# Substitutions in an antibody Fv against a YolD-like protein

The binder covers a surface of the Oceanobacillus YolD-like protein made of one face of a helix, a tryptophan-bearing loop and neighbouring strands. The structures and binding effects described here come from prediction, not measurement.

Target sequence: MQKPVLDLDQLEYNGSMIYDAHKQRREVRIKYFDNEFKEITCSIIKPMSVWDMDIKCSNSEGEIEMPFNWVVQVESV

Starting Fv: VH: QITLKESGPTLVKPTQTLTLTCTFSGFSLSTSPVTVSWIRQPPGKALEWLALISAKNVKRNNPSLKSRLTVTKDTSKNQVVLTMTNMDPVDTATYYCARDEDIHGIDYWGQGTLVTVSS VL: DIQMTQSPSSLSTSVGDRVTITCRASQGIIGYLAWYQQKPGKAPKLLIYEADILESGVASRFSGSGSGTDFTFTISSLQPEDVATYFCQQSSEREITFGQGTKLEIK

Backbone model:
């Protein structure tokens, strides 16, 4: 499977949704690509880091850290 | 019980290269990668950020110091090393290494080491 | 380059007074803003991160606010142990910059 390429508007929207969810302590559903499409419902512990460009989120199953460029879509829960 | 300690020379002559080592204790750089920043403070003056190496080895240097700075990480020794070339008396300062949590700020600082640049 | 300008540069006031320190960025910052306390001969101590979140173990009299270019640090009721220099700090993709500092003293 190939990694999807997002346009700039979608990247900005995804980043904005992650930051807002972090500040408001809301859960989101993240669709991401890690050699295949995956999905997680989670809280954002750390929005996109300044230098490594990754995010950290958690749910009842644990914590996951991923590069922001894996994120395809972010949806309100 | 996380501590950082700066080590290296306390007196350097103009034009020499300064090498400072930051050693972590109570925390493993290999199992828990973090960003490490170097910051200096001339006596009685403001803090000045120098350089960093991120958890994923992204390197950033203060643009005003150009290519004088090199930062490297040796996780097997639990160390981060700063090299600063062509030292000058204006570079006299206390040098800190610090754990940089990015959006969380800089939460653990070393005690600092005063480096005097003098003939 | 993003410049951080603090004001005032020094402040002398009385125990129990409300203290306000401002920090202005030369352009809208995309990184995150932190506030530090530094006492003479010591390394800085993190007080506030993400402009308004109090670091664990920090007294509740400290607070922060602001966004974009204008940020405020407040001590609601000054205590003797708050005599220090205070710095703001931003992180951006290219660099970290500190404000010039505000030296706080008690009359």
């Amino acid at each position: 499977m190939q990694k999807p390429v997002l346009d700039l508007d979608q990247l900005e929207y995804n980043g904005s949704m992650i930051y807002d969810a972090h500040k408001q302590r809301r859960e989101v559903r993240i669709k991401y690509f890690d050699n295949e499409f995956k999905e997680i419902t989670c809280s954002i512990i750390k929005p996109m880091s300044v230098w490594d460009m990754d995010i950290k989120c958690s749910n009842s199953e644990g914590e996951i850290e991923m590069p922001f460029n894996w994120v395809v879509q972010v949806e309100s829960v | 019980q996380i501590t950082l300690k700066e080590s290296g020379p306390t007196l350097v002559k103009p034009t020499q290269t300064l090498t400072l080592t930051c050693t972590f204790s109570g925390f493993s750089l290999s199992t828990s990668p973090v960003t490490v920043s170097w910051i200096r403070q001339p006596p009685g003056k403001a803090l000045e950020w120098l350089a960093l190496i991120s958890a994923k080895n992204v390197k950033r240097n203060n643009p005003s110091l150009k290519s004088r700075l090199t930062v490297t990480k040796d996780t097997s020794k639990n160390q981060v090393v700063l090299t600063m070339t062509n030292m000058d008396p204006v570079d006299t300062a206390t040098y800190y290494c610090a754990r940089d949590e990015d959006i969380h700020g800089i939460d653990y600082w070393g005690q600092g080491t005063l480096v005097t640049v003098s003939s | 380059d993003i410049q951080m300008t603090q004001s005032p540069s020094s402040l002398s006031t009385s125990v129990g007074d409300r203290v306000t320190i401002t920090c202005r960025a030369s352009q809208g910052i995309i990184g995150y803003l932190a506030w530090y306390q530094q006492k003479p001969g010591k390394a800085p101590k993190l007080l506030i991160y993400e402009a308004d979140i109090l670091e664990s173990g920090v007294a509740s009299r400290f607070s922060g606010s602001g966004s974009g270019t204008d940020f405020t640090f407040t001590i609601s009721s000054l205590q003797p142990e708050d005599v220090a220099t205070y710095f703001c700090q931003q992180s951006s993709e290219r660099e970290i910059t500190f404000g010039q500092g505000t030296k706080l003293e008690i009359k």

Binder residues carry the prefix VH or VL, and residues without one belong to the target. Numbering is sequential along each chain rather than by an antibody scheme.

At the start, VL CDR1 and CDR2 face the helix at Tyr19, His22 and Lys23. VH CDR3 lies along Lys46 to Trp51, VH CDR2 meets Asp52 and Asp54, and both chains touch Trp51. Each variant is built on the template, meaning the best design so far.

1. Relative to the starting template, VH Lys56Tyr with VH Asp102Tyr probably binds far worse. In the template, VH Lys56 forms a salt bridge with Asp54, and VH Asp102 hydrogen bonds to the Val50 backbone. Tyrosine removes each charge and adds a bulky ring, which may explain the loss, but the variant cannot be placed reliably on the target.

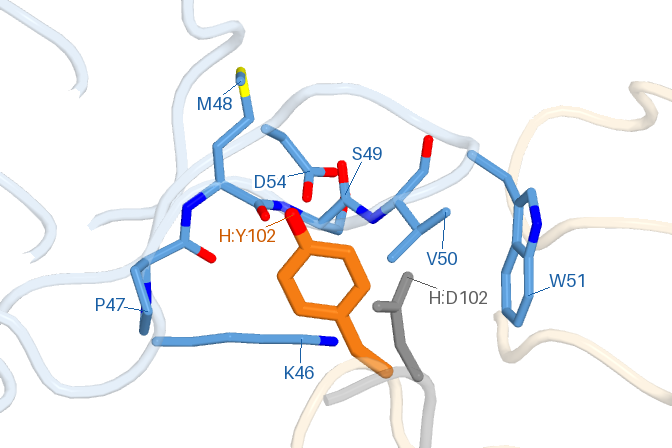
VH Asp102Tyr, overlaid on the template's pose near Ser49, Val50 and Trp51, with the old side chain gray, the new one orange and target residues blue. Here and below, any dashes link polar atoms that lie close in one sampled model; some don't hold up in repeat predictions, and the text doesn't count them.

2. With VH Ile103Pro, VL Glu93Ser and VL Ile96Met, binding is expected to decrease. Beforehand, VH Ile103 rests against Lys46 and Pro47, VL Ile96 rests against Trp51, and VL Glu93 only grazes the loop. The variant's position is uncertain, and the old contacts do not reveal which substitution or combination is responsible.

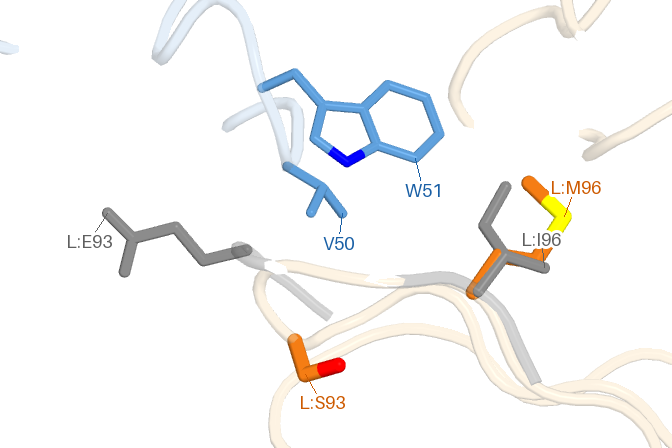
VL Glu93Ser and VL Ile96Met, overlaid on the template's pose beside Val50 and Trp51.

3. Calculations indicate that VH Ile103Pro with VH His104Tyr favors complex formation. The proline keeps the contacts with Lys46 and Pro47 and adds Ser49. Where the histidine has no steady contact, the tyrosine lies against Lys46 and Pro47 and hydrogen bonds to the Ile45 backbone. This wider footing plausibly outweighs some lost contacts at Trp51, which VH Arg60 now touches. The variant becomes the template.

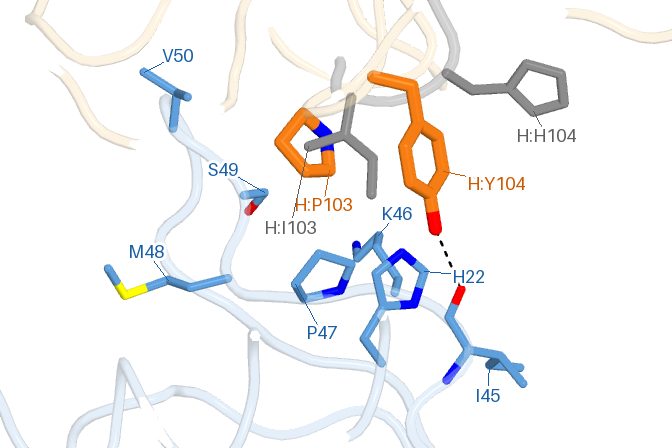
VH Ile103Pro and VH His104Tyr with Ile45, Lys46, Pro47 and Ser49.

4. For VL Gly31Glu, VL Asp52Arg and VL Ile53Tyr, the predicted verdict is a greatly impaired binder. The new glutamate pairs with Lys23 and the tyrosine bonds to its backbone, but the salt bridge from VL Asp52 disappears, and VL Tyr32 leaves Pro47. Placing a positive arginine near Lys23 may cost more than the new bonds return.

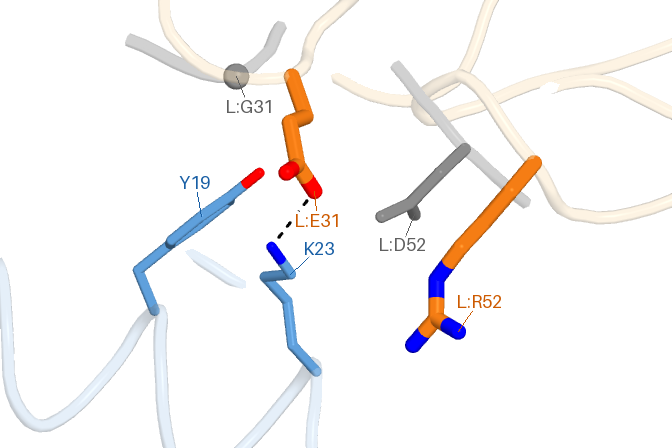
VL Gly31Glu and VL Asp52Arg with Tyr19 and Lys23.

5. If VH Ser54Gly, VH Lys56Leu and VH Arg60Lys are introduced, the target is expected to find the Fv a far looser partner. No dependable arrangement emerges. Glycine lacks the hydroxyl that bonds to Asp52, leucine cannot form the salt bridge with Asp54, and lysine replaces an arginine lying against Trp51. Losing polar partners for this acidic patch is a likely cause.

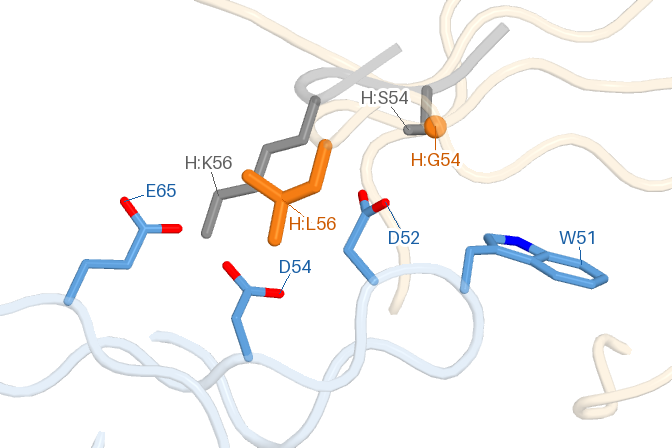
VH Lys56Leu and VH Ser54Gly with Trp51, Asp52, Asp54 and Glu65.

6. Compared with the template, the combination of VH Leu52Val, VH Arg60Gly, VH Asp102Leu and VH Pro103Val probably binds much worse. VH Leu102 still touches Trp51, but its side chain cannot reproduce the aspartate's hydrogen bonds to the loop backbone. VH Val103 retains only Pro47, VH Gly60 hardly reaches Trp51, and hydrogen bonds from VH CDR2 to Asp52 vanish. New packing elsewhere on Trp51 apparently fails to compensate.

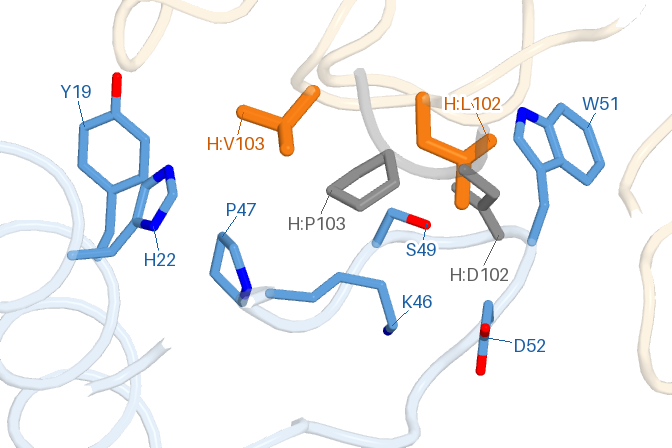
VH Asp102Leu and VH Pro103Val with Lys46, Pro47, Ser49 and Trp51.

7. Once VH Asp102Gln, VL Glu50Trp and VL Glu93Val are made, binding is expected to fall sharply. In the template, VL Glu50 hydrogen bonds to His22 and pairs with Lys23, while VH Asp102 bonds to the backbone of Val50 and Trp51. A bulky, neutral tryptophan may suit that polar part of the helix poorly, although the variant's own contacts are too uncertain to read.

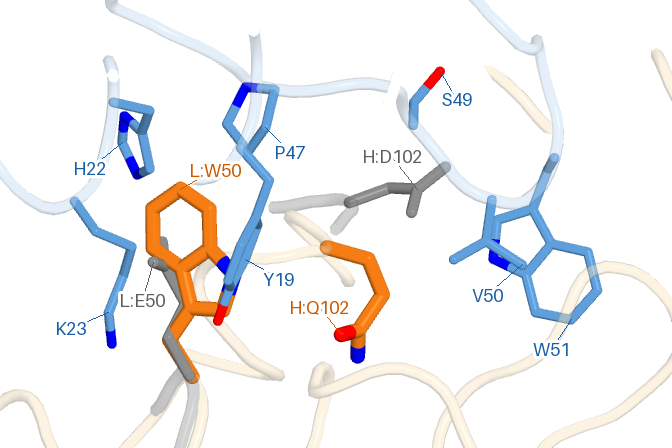
VL Glu50Trp and VH Asp102Gln, overlaid on the template's pose near His22, Lys23, Val50 and Trp51.

8. Calculations indicate that VH Ser54Asn, VH Asp102Ile, VL Ile53Asp and VL Arg94Tyr together disfavor the complex. The Fv shifts, and VH Ile102 keeps none of the aspartate's loop contacts. VH Asn54 bonds to the Trp51 backbone instead of Asp52, and VL Tyr94 stays peripheral. New salt bridges, from VL Asp53 to Lys23 and from VH Lys56 to Asp52 and Glu65, seem insufficient to offset the losses.

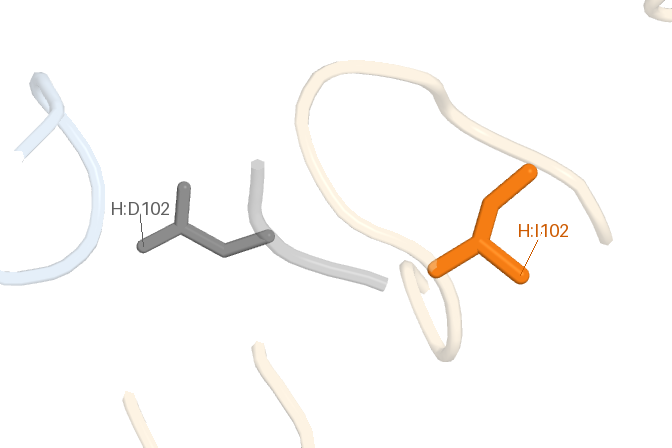
VH Asp102Ile, with the template overlaid on the new pose and no target residue near enough to draw.

9. For VH Thr35Leu, VH Pro103Val and VL Glu50Trp, the computed verdict is a much weaker binder. The substitutions enlarge a residue at the edge of Trp51, replace the proline lying on Lys46, Pro47 and Ser49, and again remove the glutamate serving His22 and Lys23. No trustworthy pose results. Both variants with VL Trp50 fare badly, but neither isolates it.

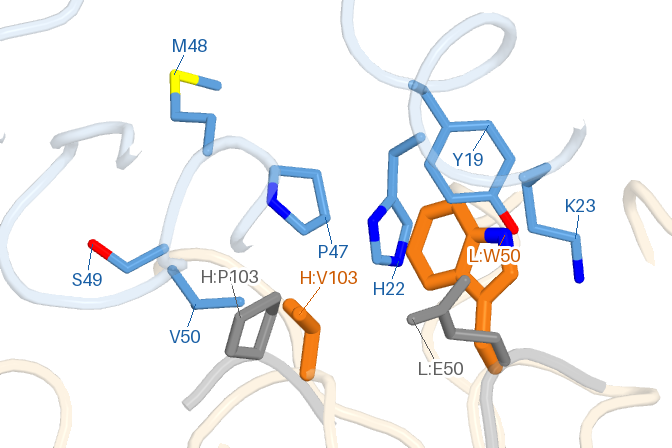
VL Glu50Trp and VH Pro103Val, overlaid on the template's pose near His22, Lys23, Pro47 and Ser49.

10. Engineering in VH Lys56Asn, VH Arg60Gln, VH Asp102Lys and VL Glu95Ile is predicted to give the target a far looser partner. VH CDR2 gives up the charge that pairs with Asp54 and the arginine against Trp51. Lysine is also longer than VH Asp102 and opposite in charge, so it is unlikely to make the same backbone bonds. These remain inferences, since the complex is not confidently modelled.

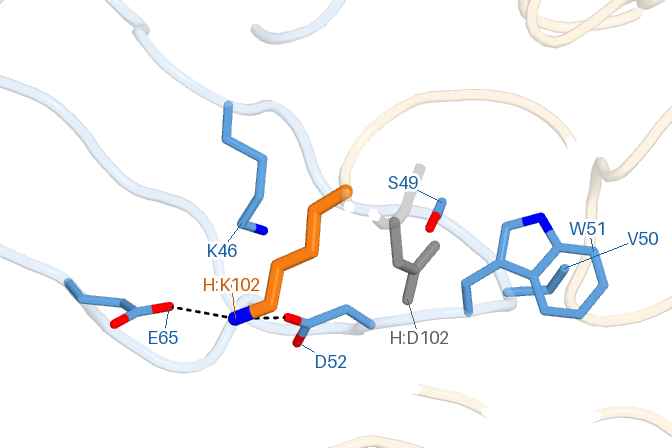
VH Asp102Lys with Lys46, Ser49, Val50, Trp51 and Asp52.

11. Relative to the template, a variant with VH Asp102Val, VL Tyr32Trp and VL Ile96Tyr probably binds far worse. VL Tyr32 normally spans helix and loop, touching Tyr19, Pro47 and Val50 and bonding to the Met48 backbone. Larger side chains there and beside Trp51 may crowd the interface, while valine lacks the aspartate's hydrogen-bonding group. Where this variant sits is unresolved.

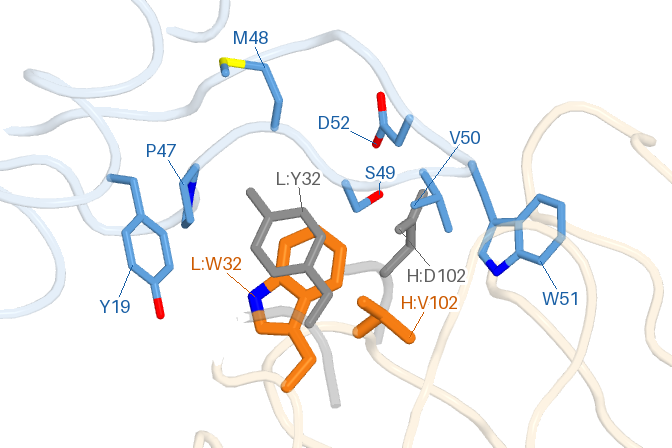
VL Tyr32Trp and VH Asp102Val with Tyr19, Pro47, Met48, Val50 and Trp51.

12. With VH Ala55Val, VH Val58Asn, VL Ile30Leu and VL Ile96Met, binding is expected to increase. Marginal contacts with Asp52 become hydrogen bonds, from the VH Asn58 side chain and the VH Val55 backbone. VL Leu30 reaches Ser16 and Tyr19, where isoleucine has no lasting contact, and VL Met96 stays against Trp51. Both the polar gains and the helix packing may contribute, and all four substitutions carry forward.

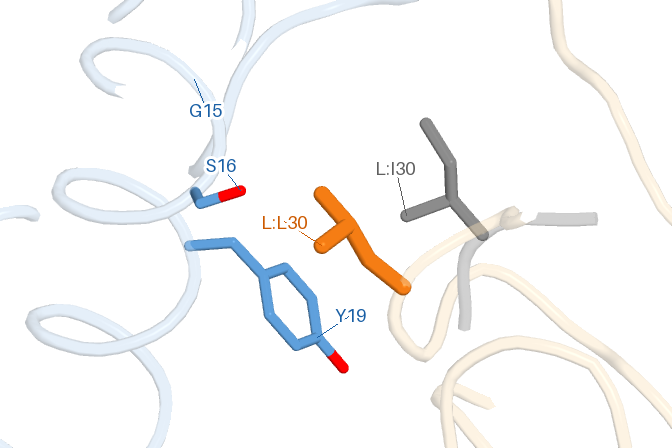
VL Ile30Leu with Gly15, Ser16 and Tyr19.

13. Calculations indicate that VL Ile53Thr with VL Glu93Ser is roughly neutral toward complex formation. Before and after, the first position only brushes Lys23 and the second only brushes the loop. Such rim positions probably tolerate small polar side chains because little depends on them. The template is unchanged.

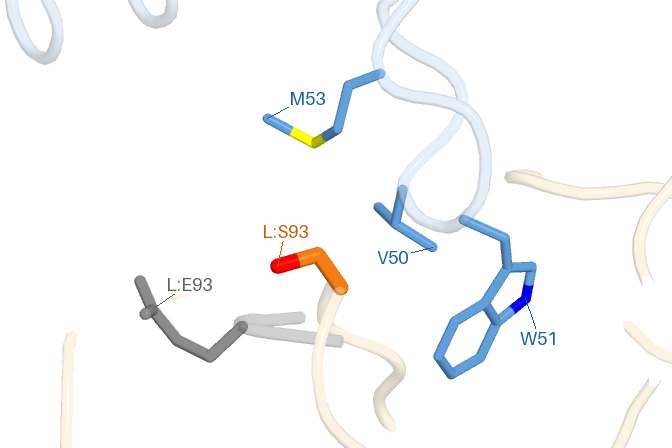
VL Glu93Ser near Val50, Trp51 and Met53, with the template overlaid on the new pose.

14. For VH Val55Ala, VL Glu93Ser and VL Arg94Ile, the predicted verdict is a roughly equivalent binder. VL Ile94 preserves the arginine's packing against Trp51 and adds a hydrogen bond from its own backbone. However, VH Ala55 loses the bond to Asp52, and VH Asp102 loses those to Lys46 and Val50. Gains and losses may cancel, and the template stays.

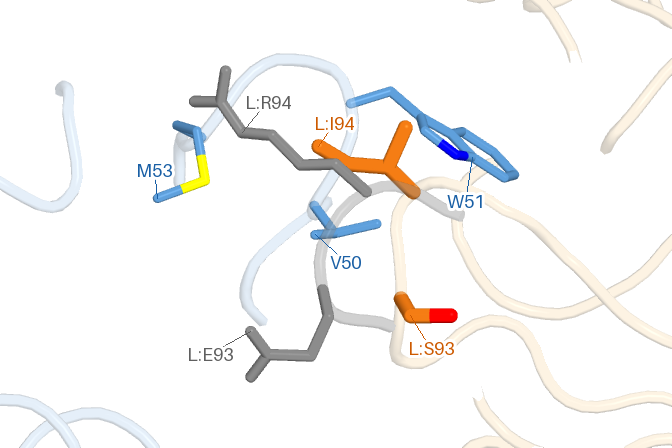
VL Arg94Ile and VL Glu93Ser with Val50, Trp51 and Met53.

15. If VH Glu101Asp, VL Arg94Ile and VL Glu95Gln are introduced, the target is expected to find the Fv a tighter partner. VL Ile94 again packs and bonds with Trp51, VH Asp100 returns to that residue, and VL Tyr32 regains the Met48 backbone. Meanwhile, VH Asp102 loses its bonds to the loop backbone and lies near the like-charged Asp52. Neither VH Asp101 nor VL Gln95 steadily touches the target, so the contacts do not fully explain the difference from variant 14. This becomes the template.

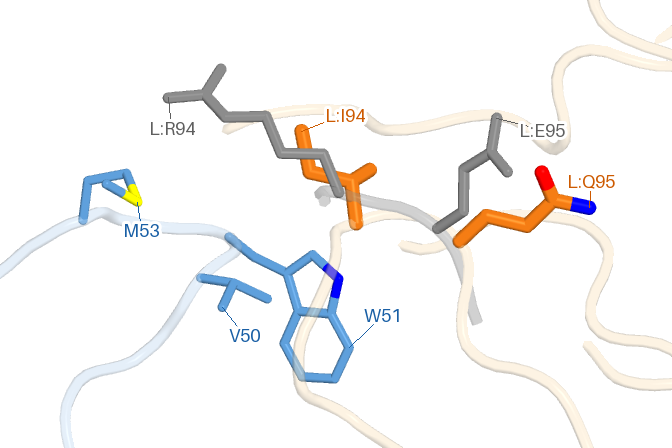
VL Arg94Ile and VL Glu95Gln with Val50, Trp51 and Met53.

16. Against this template, the set of VH Leu52Phe, VH Pro103Trp and VL Leu30Asn probably binds far worse. VH Leu52 already meets Trp51, and VH Pro103 meets Pro47 and Met48, so large aromatic rings may not fit. Asparagine also puts a polar group where VL Leu30 covers Ser16 and Tyr19. Without a reliable pose, these possibilities remain open.

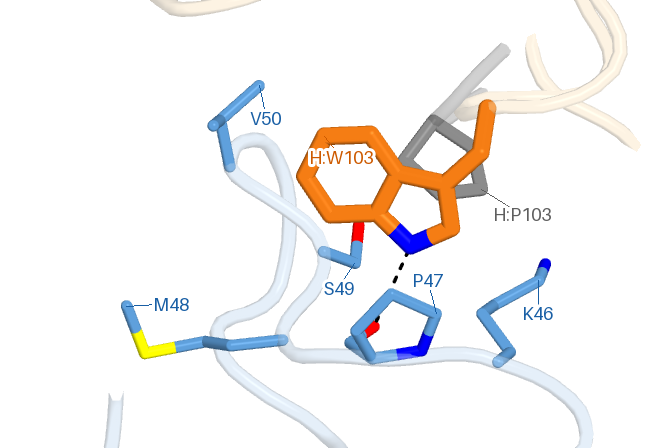
VH Pro103Trp with Lys46, Pro47, Met48, Ser49 and Val50.

17. Once VH Val55Ala, VH Asp100Ile and VL Ser91Leu are made, binding is expected to increase. VH Ile100 keeps the contact with Trp51 while removing a charge beside its ring, and VL Leu91 packs where serine scarcely reaches. VH position 55 only grazes Asp52 either way. A more hydrophobic pocket for the tryptophan is the likely benefit, and all three substitutions are kept.

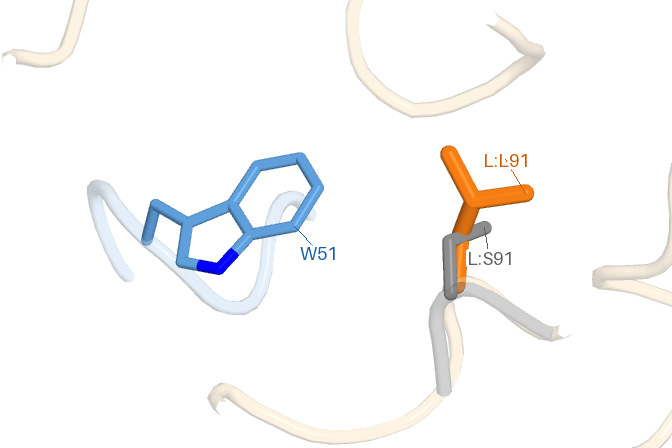
VL Ser91Leu beside Trp51.

Variant 17 is the best design overall and is predicted to bind far better than the start, with a confidently modelled interface. It accumulates the substitutions of variants 3, 12, 15 and 17, with VH position 55 back at alanine.

Final Fv: VH: QITLKESGPTLVKPTQTLTLTCTFSGFSLSTSPVTVSWIRQPPGKALEWLALISAKNNKRNNPSLKSRLTVTKDTSKNQVVLTMTNMDPVDTATYYCARIDDPYGIDYWGQGTLVTVSS VL: DIQMTQSPSSLSTSVGDRVTITCRASQGILGYLAWYQQKPGKAPKLLIYEADILESGVASRFSGSGSGTDFTFTISSLQPEDVATYFCQQLSEIQMTFGQGTKLEIK

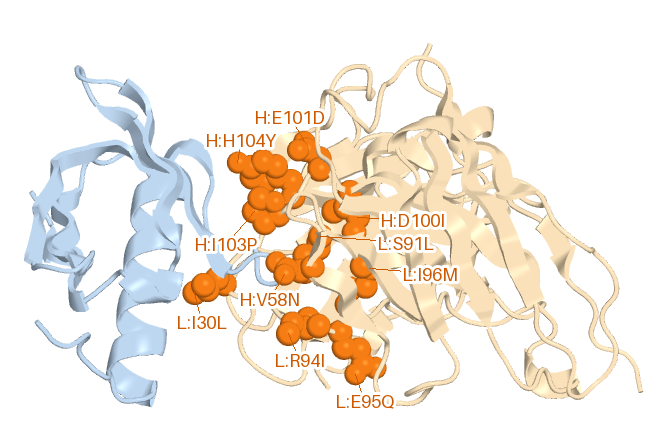
The final complex, with the target pale blue, the binder pale orange and side chains that differ from the start as orange spheres.

Against this target, the predictions favor a largely aliphatic enclosure for Trp51, built from VH Leu52, VH Ile100, VL Leu91, VL Ile94 and VL Met96, with VH Arg60 alongside. The acidic patch of Asp52, Asp54 and Glu65 is best met by hydrogen-bond donors and a positive charge, as in VH Ser54, VH Asn58 and VH Lys56. Around Pro47, the favored pairing is compact VH Pro103 with aromatic VH Tyr104. On the helix, VL Leu30 and VL Tyr32 cover Tyr19, while acidic VL Glu50 and VL Asp52 engage His22 and Lys23.

The predictions argue against removing those complementary charges or forcing larger aromatic side chains into positions that already pack. They also favor keeping VH Asp102, since every variant that replaces it fares worse. Because the substitutions always come in groups, these preferences apply more securely to the combinations than to any single residue.